# A nanobody against a seahorse Mth938 domain protein

An aspartate sits in a loop on the target's surface, its negative charge just ahead of a strand that begins with leucine. The target is the Mth938 domain-containing protein of Hippocampus comes, possibly a single domain of it, and the binder is a nanobody.

Target sequence: MSSPEIVSLSWGRMAVKGAPSPYKDCKVWPGGSRAWDWRETGTEHRPGVQVADVQEVLDKGVDLLLIGRGMNMALQVPPSTVERVTATGVQVRVLQTEAAVAEYNRLARGGANVGGVFHSTC

Starting nanobody: QVQLQESGGGLVQPGGSLRLSCAASGFTFRDYRMRWYRQAPGEEREFVAFIDESSSTINYADSVKGRFTISRDNGKNTLYLQMNSLKPEDTAVYFCVAVDERFRSSWGQGTQVTVSS

This is the structural model for those sequences.
Amino acid sequence: MSSPEIVSLSWGRMAVKGAPSPYKDCKVWPGGSRAWDWRETGTEHRPGVQVADVQEVLDKGVDLLLIGRGMNMALQVPPSTVERVTATGVQVRVLQTEAAVAEYNRLARGGANVGGVFHSTC
Amino acid sequence: QVQLQESGGGLVQPGGSLRLSCAASGFTFRDYRMRWYRQAPGEEREFVAFIDESSSTINYADSVKGRFTISRDNGKNTLYLQMNSLKPEDTAVYFCVAVDERFRSSWGQGTQVTVSS
């Protein structure tokens, strides 16, 4: 199964190929996508992304995880979260969300087993 | 060309054990990260286990931790999955997957595991 391309990104709106409607924040993995709803995990901009926010993507068996930390980089990504993920054998790249989407799409077009979580507002 | 052939699947009672093997050829096996995936009927493929090139990093899906063990023998170009304390929920086709340096995946044909009384 292939990682779906993110076909558009603007403030508060992300469209993923194969998804029936756009997302505000999203999770993507080989073969699928869904909304990233911070209420499921209790995530806030500070202290930031928790392992629980990315576990669903990790459970799909990705080799590389992209984290888009916001258009203005307001979403924190604690070093402890990154360490927990990399200890599982998954590489992590944390970027501003426009850059993260560009890198994700480049990898996906190249056939990489890549997933991500992307925050499209602040 | 990457070739992966799984074997060792079958019918087993709950609580039983199976050992899956994946014979690899057509590539330098010791340089590849390896995974097991599974797929139950009507469901999406699910990650099961990961092992890196040197067996120094190993990871499992939460649903199989403590029951399954991934291992590899780079001298025999073979990946293994030891499955203990099997449950009906483990019933699926199990796939061996090889991952190259560009993070691209190559898949085996799969082997059926059925856990039923």
């Amino acid at each position: 199964m292939s990682s779906p391309e993110i076909v558009s990104l603007s403030w508060g709106r992300m469209a993923v190929k194969g998804a029936p409607s756009p997302y505000k924040d999203c999770k993507v993995w080989p073969g699928g996508s869904r909304a990233w709803d911070w209420r499921e995990t209790g995530t806030e901009h500070r202290p930031g992304v928790q392992v629980a926010d990315v576990q669903e993507v990790l459970d799909k068996g990705v080799d590389l995880l992209l984290i888009g930390r916001g258009m203005n980089m307001a979403l924190q990504v604690p070093p402890s979260t990154v360490e927990r993920v990399t200890a599982t054998g998954v590489q992590v790249r944390v970027l501003q969300t426009e850059a993260a989407v560009a890198e994700y799409n480049r990898l996906a077009r190249g056939g990489a087993n890549v997933g991500g979580v992307f925050h499209s507002t602040c | 060309q990457v070739q992966l052939q799984e074997s060792g699947g079958g019918l087993v009672q709950p609580g039983g054990s199976l050992r899956l093997s994946c014979a690899a050829s057509g590539f330098t096996f010791r340089d590849y990260r390896m995974r097991w995936y599974r797929q139950a009927p009507g469901e999406e493929r699910e990650f099961v286990a990961f092992i890196d090139e040197s067996s120094s990093t190993i990871n499992y899906a939460d649903s199989v931790k403590g029951r399954f063990t991934i291992s590899r023998d780079n001298g025999k170009n073979t990946l293994y999955l030891q499955m203990n304390s099997l449950k009906p929920e483990d019933t699926a086709v199990y796939f061996c997957v090889a991952v190259d340096e560009r993070f691209r995946s190559s898949w085996g044909q799969g082997t059926q595991v059925t856990v039923s009384s």

Nothing here was measured: every structure and every effect on binding comes from computation. Residues are numbered sequentially along each chain, without an antibody numbering scheme. Each step changes the baseline, the best design so far. At the outset, the nanobody cannot be placed on the target with confidence.

## The binder's CDR3 and CDR2

Step 1. True or false: with p.Val99Gly + p.Glu101Asp + p.Arg102Ser + p.Phe103Gly, the nanobody binds less well than the baseline.

Prediction: true. These changes shrink CDR3 side chains, and neither version has a reliable placement. Added glycines may loosen the loop, but no single change can be blamed.

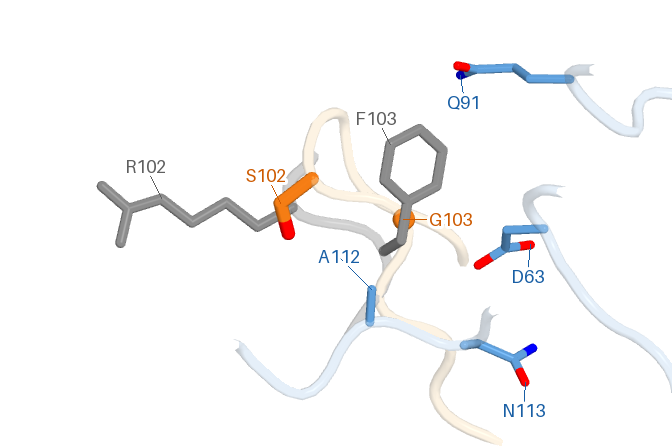
Binder changes p.Phe103Gly and p.Arg102Ser near target Asp63, Gln91, Ala112 and Asn113, with old side chains gray, new ones orange and target residues blue. Here and below, any dashes link polar atoms that lie close in one sampled model; only those that persist from model to model count as bonds in the text.

Step 2. Would passing over p.Phe50Lys mean missing a better binder?

Prediction: no, binding declines. A flexible, charged chain replaces an aromatic ring in CDR2. The placement remains uncertain, so contacts cannot explain the decline.

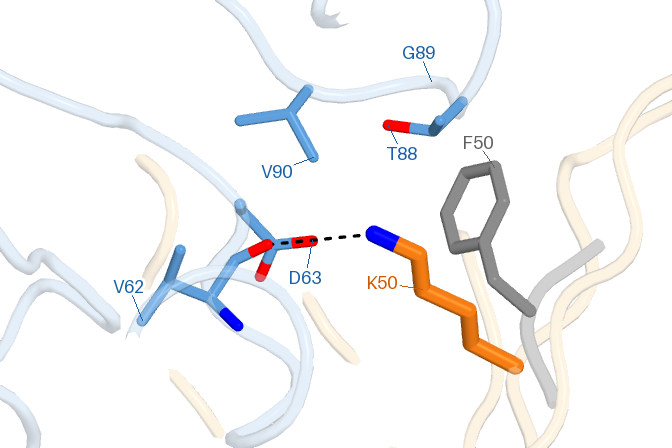
Binder change p.Phe50Lys near target Asp63, Thr88 and Gly89.

Step 3. Is p.Phe103Asn likely to strengthen binding?

Prediction: no, it probably weakens it. This CDR3 position trades a hydrophobic ring for a small amide, still without a dependable model of the complex.

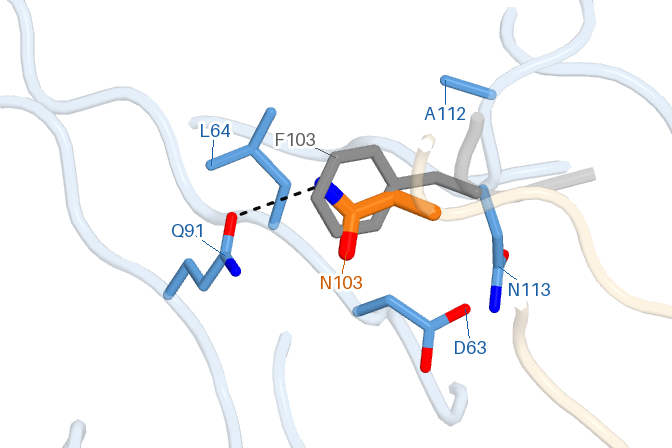
Binder change p.Phe103Asn near target Asp63, Leu64, Gln91 and Ala112.

Step 4. Does p.Phe103Trp impair binding?

Prediction: yes, binding is impaired. A larger ring also leaves the placement unresolved, suggesting that bulk here is not enough to settle it.

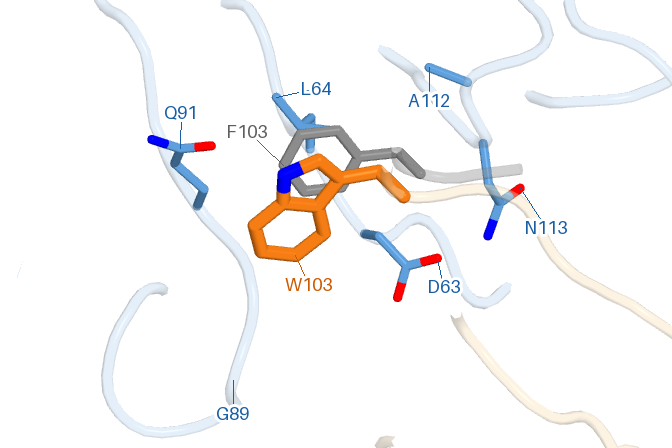
Binder change p.Phe103Trp near target Leu64, Gln91, Ala112 and Asn113.

Step 5. Would ordering p.Thr57Ile give us a better binder?

Prediction: yes, a far better one. The nanobody now has a credible placement, with Ile57 of CDR2 resting against target Thr88 and Gly89, where a helix gives way to a loop. A hydrophobic side chain plausibly suits the threonine's methyl group and the exposed backbone of the glycine. This becomes the baseline.

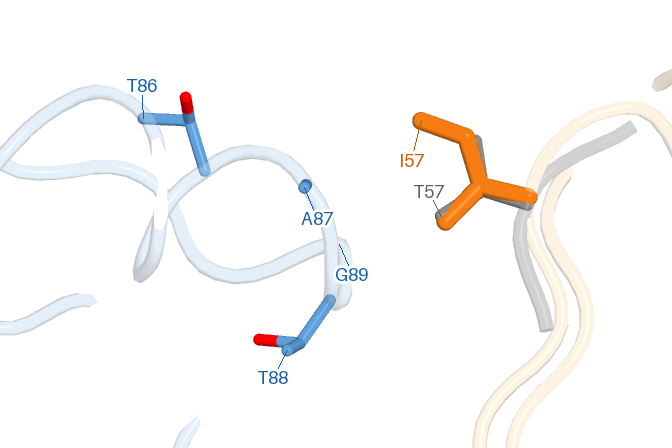
Binder change p.Thr57Ile beside target Ala87, Thr88 and Gly89.

## The target's Asp63 loop and Arg106 helix

Step 6. True or false: p.Arg35Val weakens binding.

Prediction: true, and severely. Binder Arg35, beside CDR1, forms a salt bridge with target Asp63, lies against Gly61 and hydrogen-bonds to the backbone of Gly61 and Val62. Valine has no charge or side-chain donor to offer this loop, which probably explains why the placement becomes unreliable.

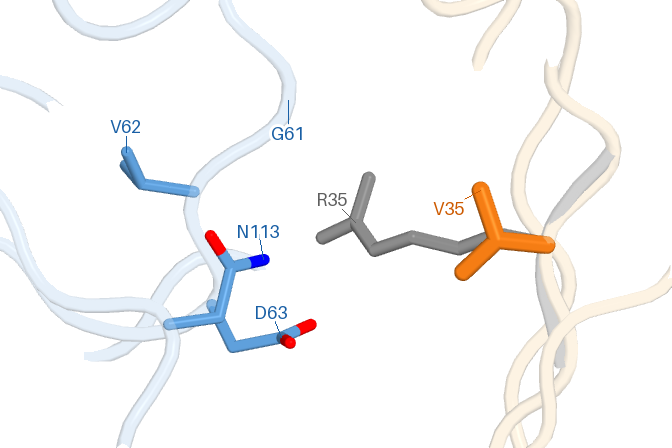
Binder change p.Arg35Val, laid onto the earlier design's pose, near target Gly61, Val62 and Asp63.

Step 7. Would leaving out p.Arg102Glu cost us a better binder?

Prediction: no, it binds about the same. Binder Arg102 only grazes target Ala112, and glutamate grazes Ala112 and Arg106 without forming a salt bridge. Elsewhere, binder Arg33 loses its salt bridge to target Asp63, while Arg35 and Ile57 slip off target Gly61 and Gly89, respectively. The baseline stays.

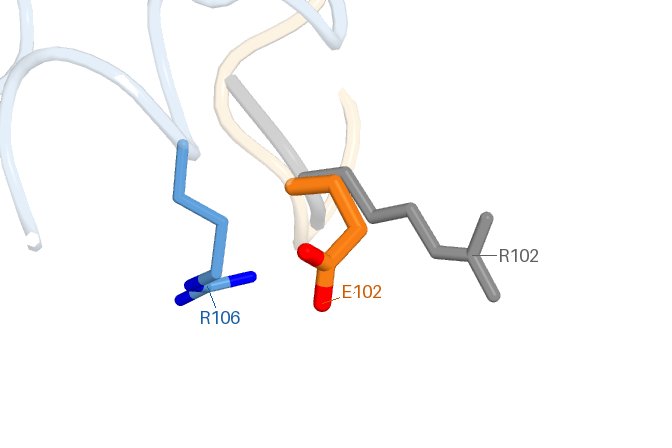
Binder change p.Arg102Glu near target Arg106.

Step 8. Is p.Asp31Leu + p.Ile57Thr + p.Glu101Ser + p.Arg102Leu likely to strengthen binding?

Prediction: no, it probably weakens it. Binder positions 31 and 101 make no lasting contact either way, and 102 still just brushes target Ala112. Thr57 only skims target Ala87, Thr88 and Gly89, where isoleucine sat snugly on the latter two. That fits step 5, although this combination isolates nothing.

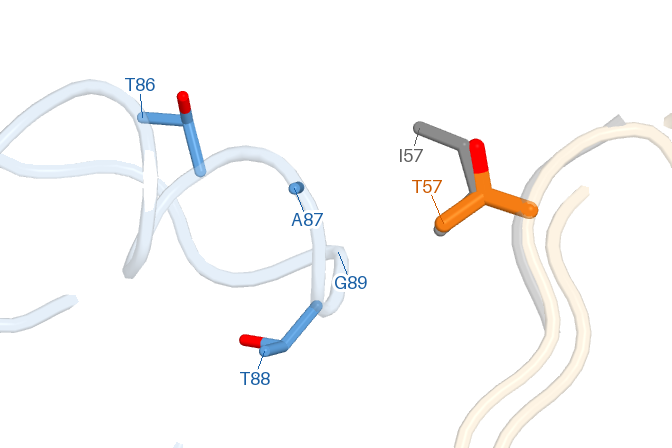
Binder change p.Ile57Thr beside target Ala87, Thr88 and Gly89.

Step 9. Does p.Arg104His impair binding?

Prediction: yes, greatly. Arg104 of CDR3 lies across target Gly110 and Gly111 at the end of a helix, and with histidine no trustworthy placement remains. The shorter, mostly neutral ring may be unable to cover that stretch of backbone.

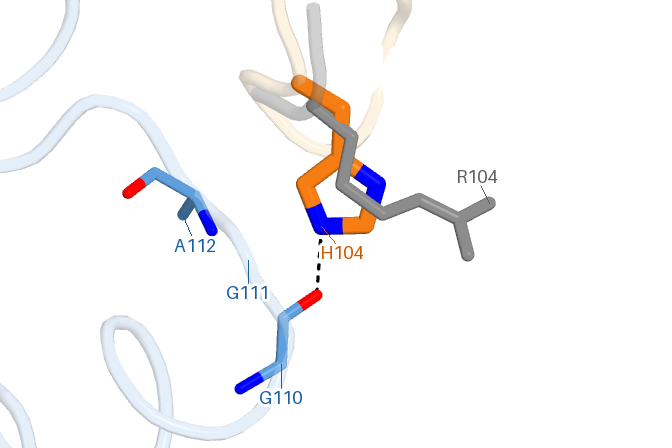
Binder change p.Arg104His near target Gly110, Gly111 and Ala112.

Step 10. Would ordering p.Val99Thr + p.Asp100Gly + p.Arg102Glu + p.Phe103Tyr give us a better binder?

Prediction: yes, a far better one. Binder Glu102 now forms a salt bridge with target Arg106. Tyr103 keeps phenylalanine's contacts with target Asp63, Leu64, Gln91 and Ala112 and its backbone hydrogen bond to Asn113, while adding a hydrogen bond to Gln91. Thr99 rests on target Asp63 as valine did, and binder Arg35 now presses against it too. Position 100 has no steady contact before or after.

Glu102 alone was neutral, so any benefit from it seems to depend on its neighbours. Credit belongs to the group, which enters the baseline.

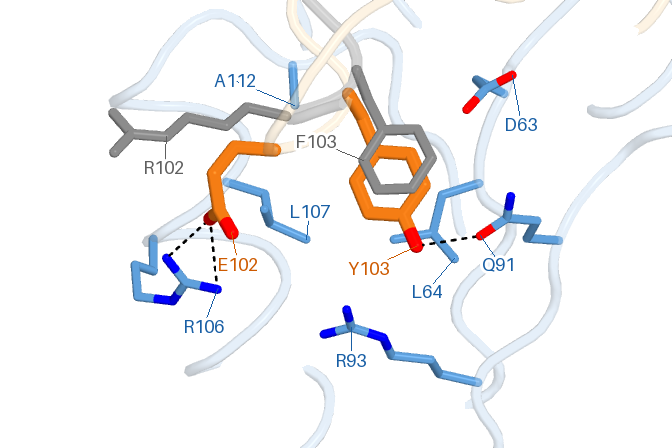
Binder changes p.Phe103Tyr and p.Arg102Glu among target Leu64, Gln91, Arg106 and Ala112.

Step 11. True or false: with p.Thr99Ser, the nanobody no longer binds as well.

Prediction: true, by a wide margin. Serine hydrogen-bonds to target Asp63 where threonine rested against it, and the nanobody shifts. Binder Phe47, Phe50 and Asn59 gain contacts around target Ala87 and Thr88. However, binder Arg33 loses its salt bridge, and Arg35 loses its hydrogen bond to target Gly61 and its close fit against Asp63. The branched shape shared by threonine and valine may hold this arrangement together.

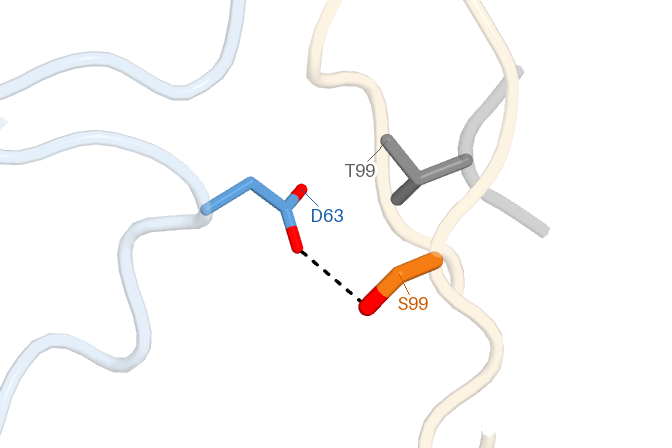
Binder change p.Thr99Ser beside target Asp63.

## The flanks of the site

Step 12. Would skipping p.Ile58Thr mean missing a better binder?

Prediction: yes, it binds better. Neither residue at this CDR2 position makes steady contact with the target, so the contacts do not explain the gain. Thr58 joins the baseline.

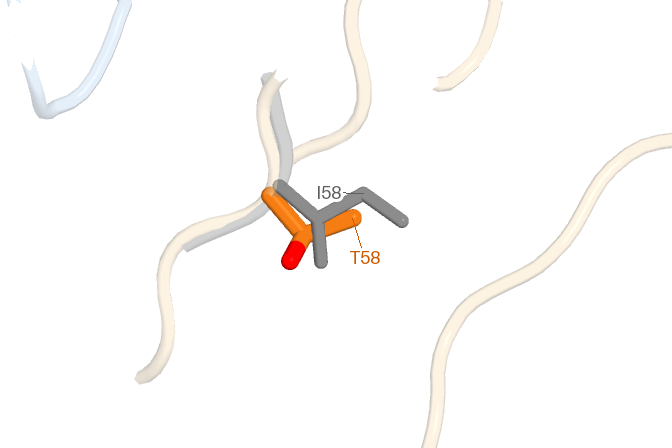
Binder change p.Ile58Thr, with no target residue close enough to be drawn.

Step 13. Is p.Arg104Gln likely to strengthen binding?

Prediction: no, it probably weakens it greatly. Glutamine keeps the hydrogen bond that binder Arg104 now makes to the backbone of target Gly110, and also leans on that residue. Yet across the interface, binder Ile57 loses its hold on target Thr88 and Gly89. Together with histidine, this suggests that arginine's length or charge matters beyond the hydrogen bond.

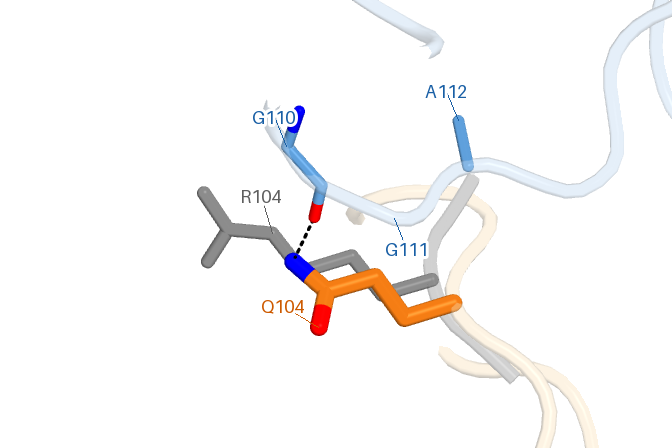
Binder change p.Arg104Gln near target Gly110, Gly111 and Ala112.

Step 14. Does p.Arg33Ile + p.Arg35Lys + p.Ile57Asp + p.Ser105Leu impair binding?

Prediction: yes, drastically, and the placement becomes uncertain. Both binder arginines that pair with target Asp63 are gone, and lysine keeps the charge without arginine's broad array of donors. Position 57 turns acidic where it met target Thr88 and Gly89, while Ser105 had only fleeting contact with target Gly111 and Asn113. The blame cannot be divided.

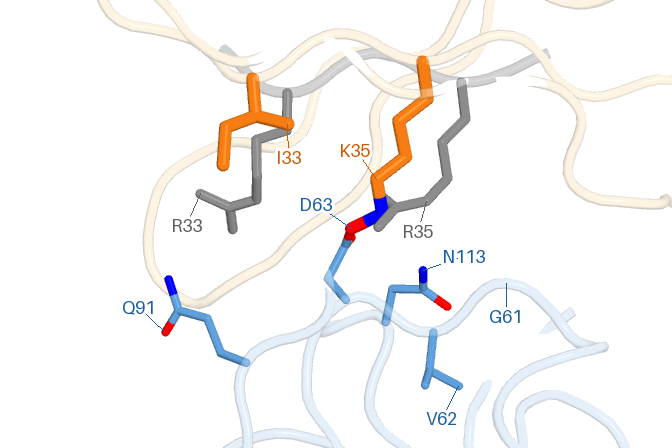
Binder changes p.Arg35Lys and p.Arg33Ile near target Gly61, Val62 and Asp63.

## The CDR3 tip and the target's strands

Step 15. Would ordering p.Thr28Ala + p.Phe29Leu + p.Glu102Ser + p.Tyr103Phe give us a better binder?

Prediction: no, a far worse one. The CDR1 positions make no lasting target contact in either form. Ser102 gives up the salt bridge to target Arg106 and merely grazes Ala112. Phe103 keeps the ring contacts and backbone bond but loses the hydrogen bond to target Gln91, while binder Arg35 gains contact with target Gly61. The polar losses are plausible causes, though neither is isolated.

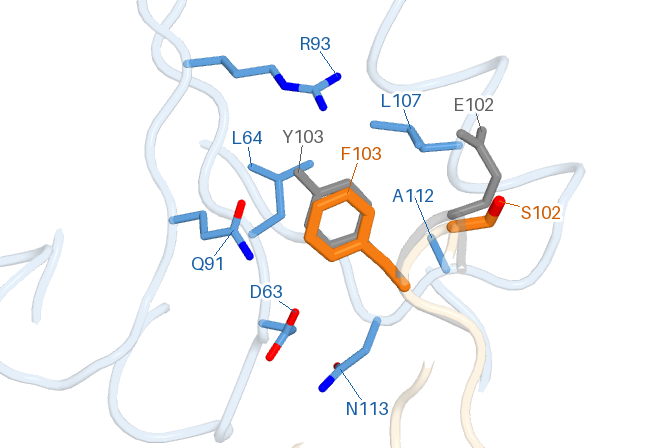
Binder changes p.Tyr103Phe and p.Glu102Ser near target Leu64, Gln91 and Ala112.

Step 16. True or false: p.Tyr103Arg binds less well than the baseline.

Prediction: true, much less well. Arginine keeps the hydrogen bonds to target Gln91 and Asn113 but loses the ring's fit against Asp63, Leu64, Gln91 and Ala112. It also brings a positive charge close to target Arg93. Binder Tyr37 and Phe47 lose contact with target Lys60, and Ile57 with target Gly89. Hydrogen bonds apparently cannot stand in for a well-fitted ring.

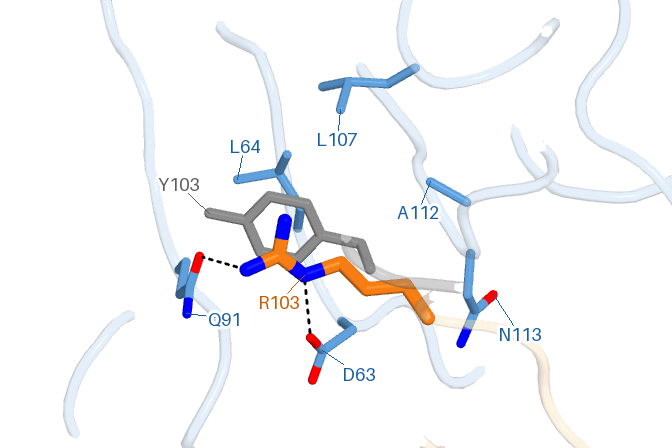
Binder change p.Tyr103Arg among target Asp63, Leu64, Gln91 and Asn113.

Step 17. Would setting aside p.Glu102Leu mean missing a better binder?

Prediction: no, binding falls sharply. Binder Leu102 trades the salt bridge with target Arg106 for glancing contact with Leu107 and Ala112. This change stands alone, and it suggests that glutamate is valuable once the surrounding loop lets it pair with the arginine.

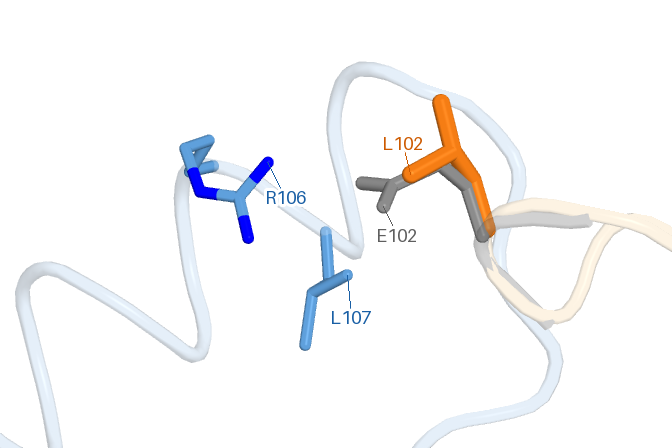
Binder change p.Glu102Leu near target Arg106 and Leu107.

## The binder's CDR2 and CDR1

Step 18. Is p.Asn59Asp likely to strengthen binding?

Prediction: no, it probably weakens it. Binder Asn59 rests against target Thr88. With aspartate, the nanobody adopts a different placement, in which this residue meets target Trp11 and hydrogen-bonds to Asn72. The two side chains are similar in shape, so the added charge may be what disfavors the original arrangement.

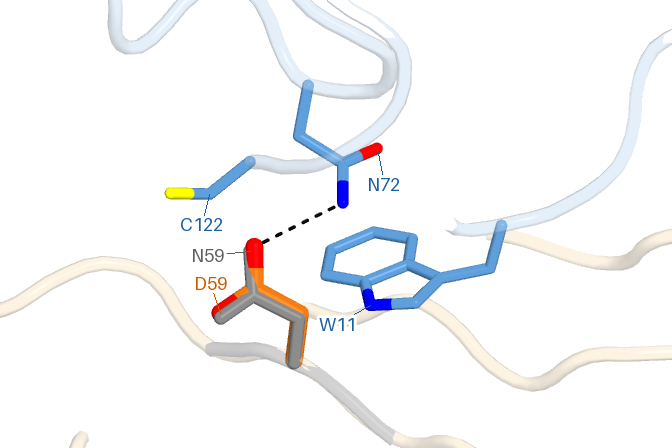
Binder change p.Asn59Asp near target Trp11 and Asn72, with the old binder laid onto the new pose.

Step 19. Does p.Arg33Tyr impair binding?

Prediction: yes, severely. Arg33 of CDR1 lies against target Asp63 and forms a salt bridge with it, and with tyrosine the nanobody cannot be reliably placed. A neutral ring probably replaces neither the charge nor the flexible reach.

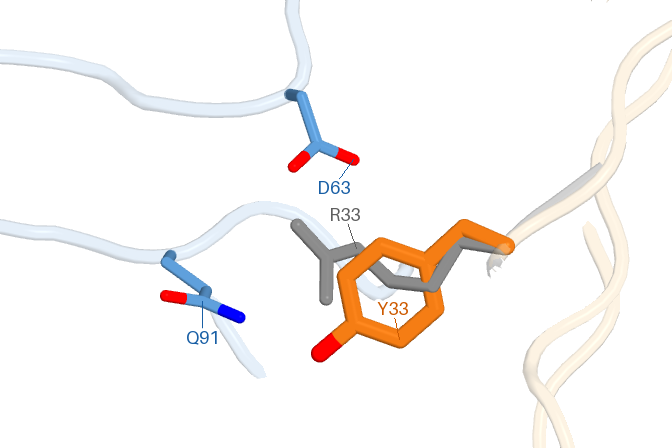
Binder change p.Arg33Tyr, laid onto the earlier design's pose, near target Asp63 and Gln91.

## The whole interface

The best design is the baseline from step 12, carrying p.Thr57Ile + p.Ile58Thr + p.Val99Thr + p.Asp100Gly + p.Arg102Glu + p.Phe103Tyr. It is predicted to bind far better than the start, with a confidently modelled interface.

Final nanobody: QVQLQESGGGLVQPGGSLRLSCAASGFTFRDYRMRWYRQAPGEEREFVAFIDESSSITNYADSVKGRFTISRDNGKNTLYLQMNSLKPEDTAVYFCVATGEEYRSSWGQGTQVTVSS

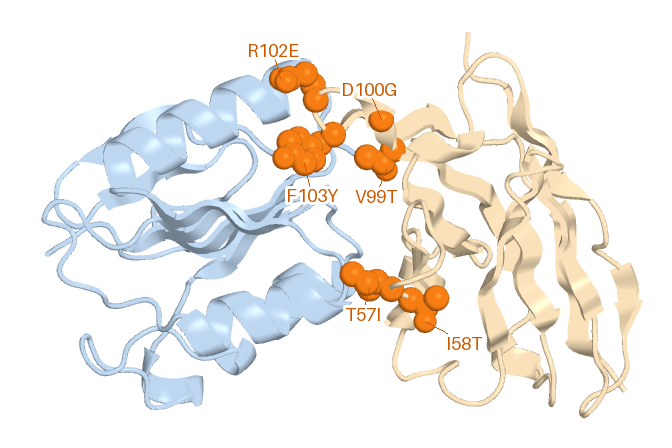
The final complex, with the target pale blue, the binder pale orange and side chains that differ from the start as orange spheres.

The predictions favor a binder that surrounds target Asp63 with arginines at 33 and 35 and a branched threonine at 99. Arg35 also bonds to the backbone of that loop, while framework Tyr37 and Phe47 meet target Lys60 and Gly61.

In CDR3, they favor tyrosine at 103, its ring against target Leu64 and Ala112 and its hydroxyl available to Gln91. Alongside it, they favor glutamate at 102 for target Arg106 and arginine at 104 for the backbone of Gly110. In CDR2, hydrophobic Ile57, Phe50 and neutral Asn59 cover the patch formed by target Thr88 and Gly89, and Thr58 helps for reasons the contacts do not reveal.

The predictions disfavor replacing the arginines at 33, 35 or 104, trimming 99 to serine, putting leucine at 102 or adding charge at 50, 59 or 103. They also warn against judging a change by hydrogen bonds alone, since a side chain can keep or gain one while the fit around it is lost.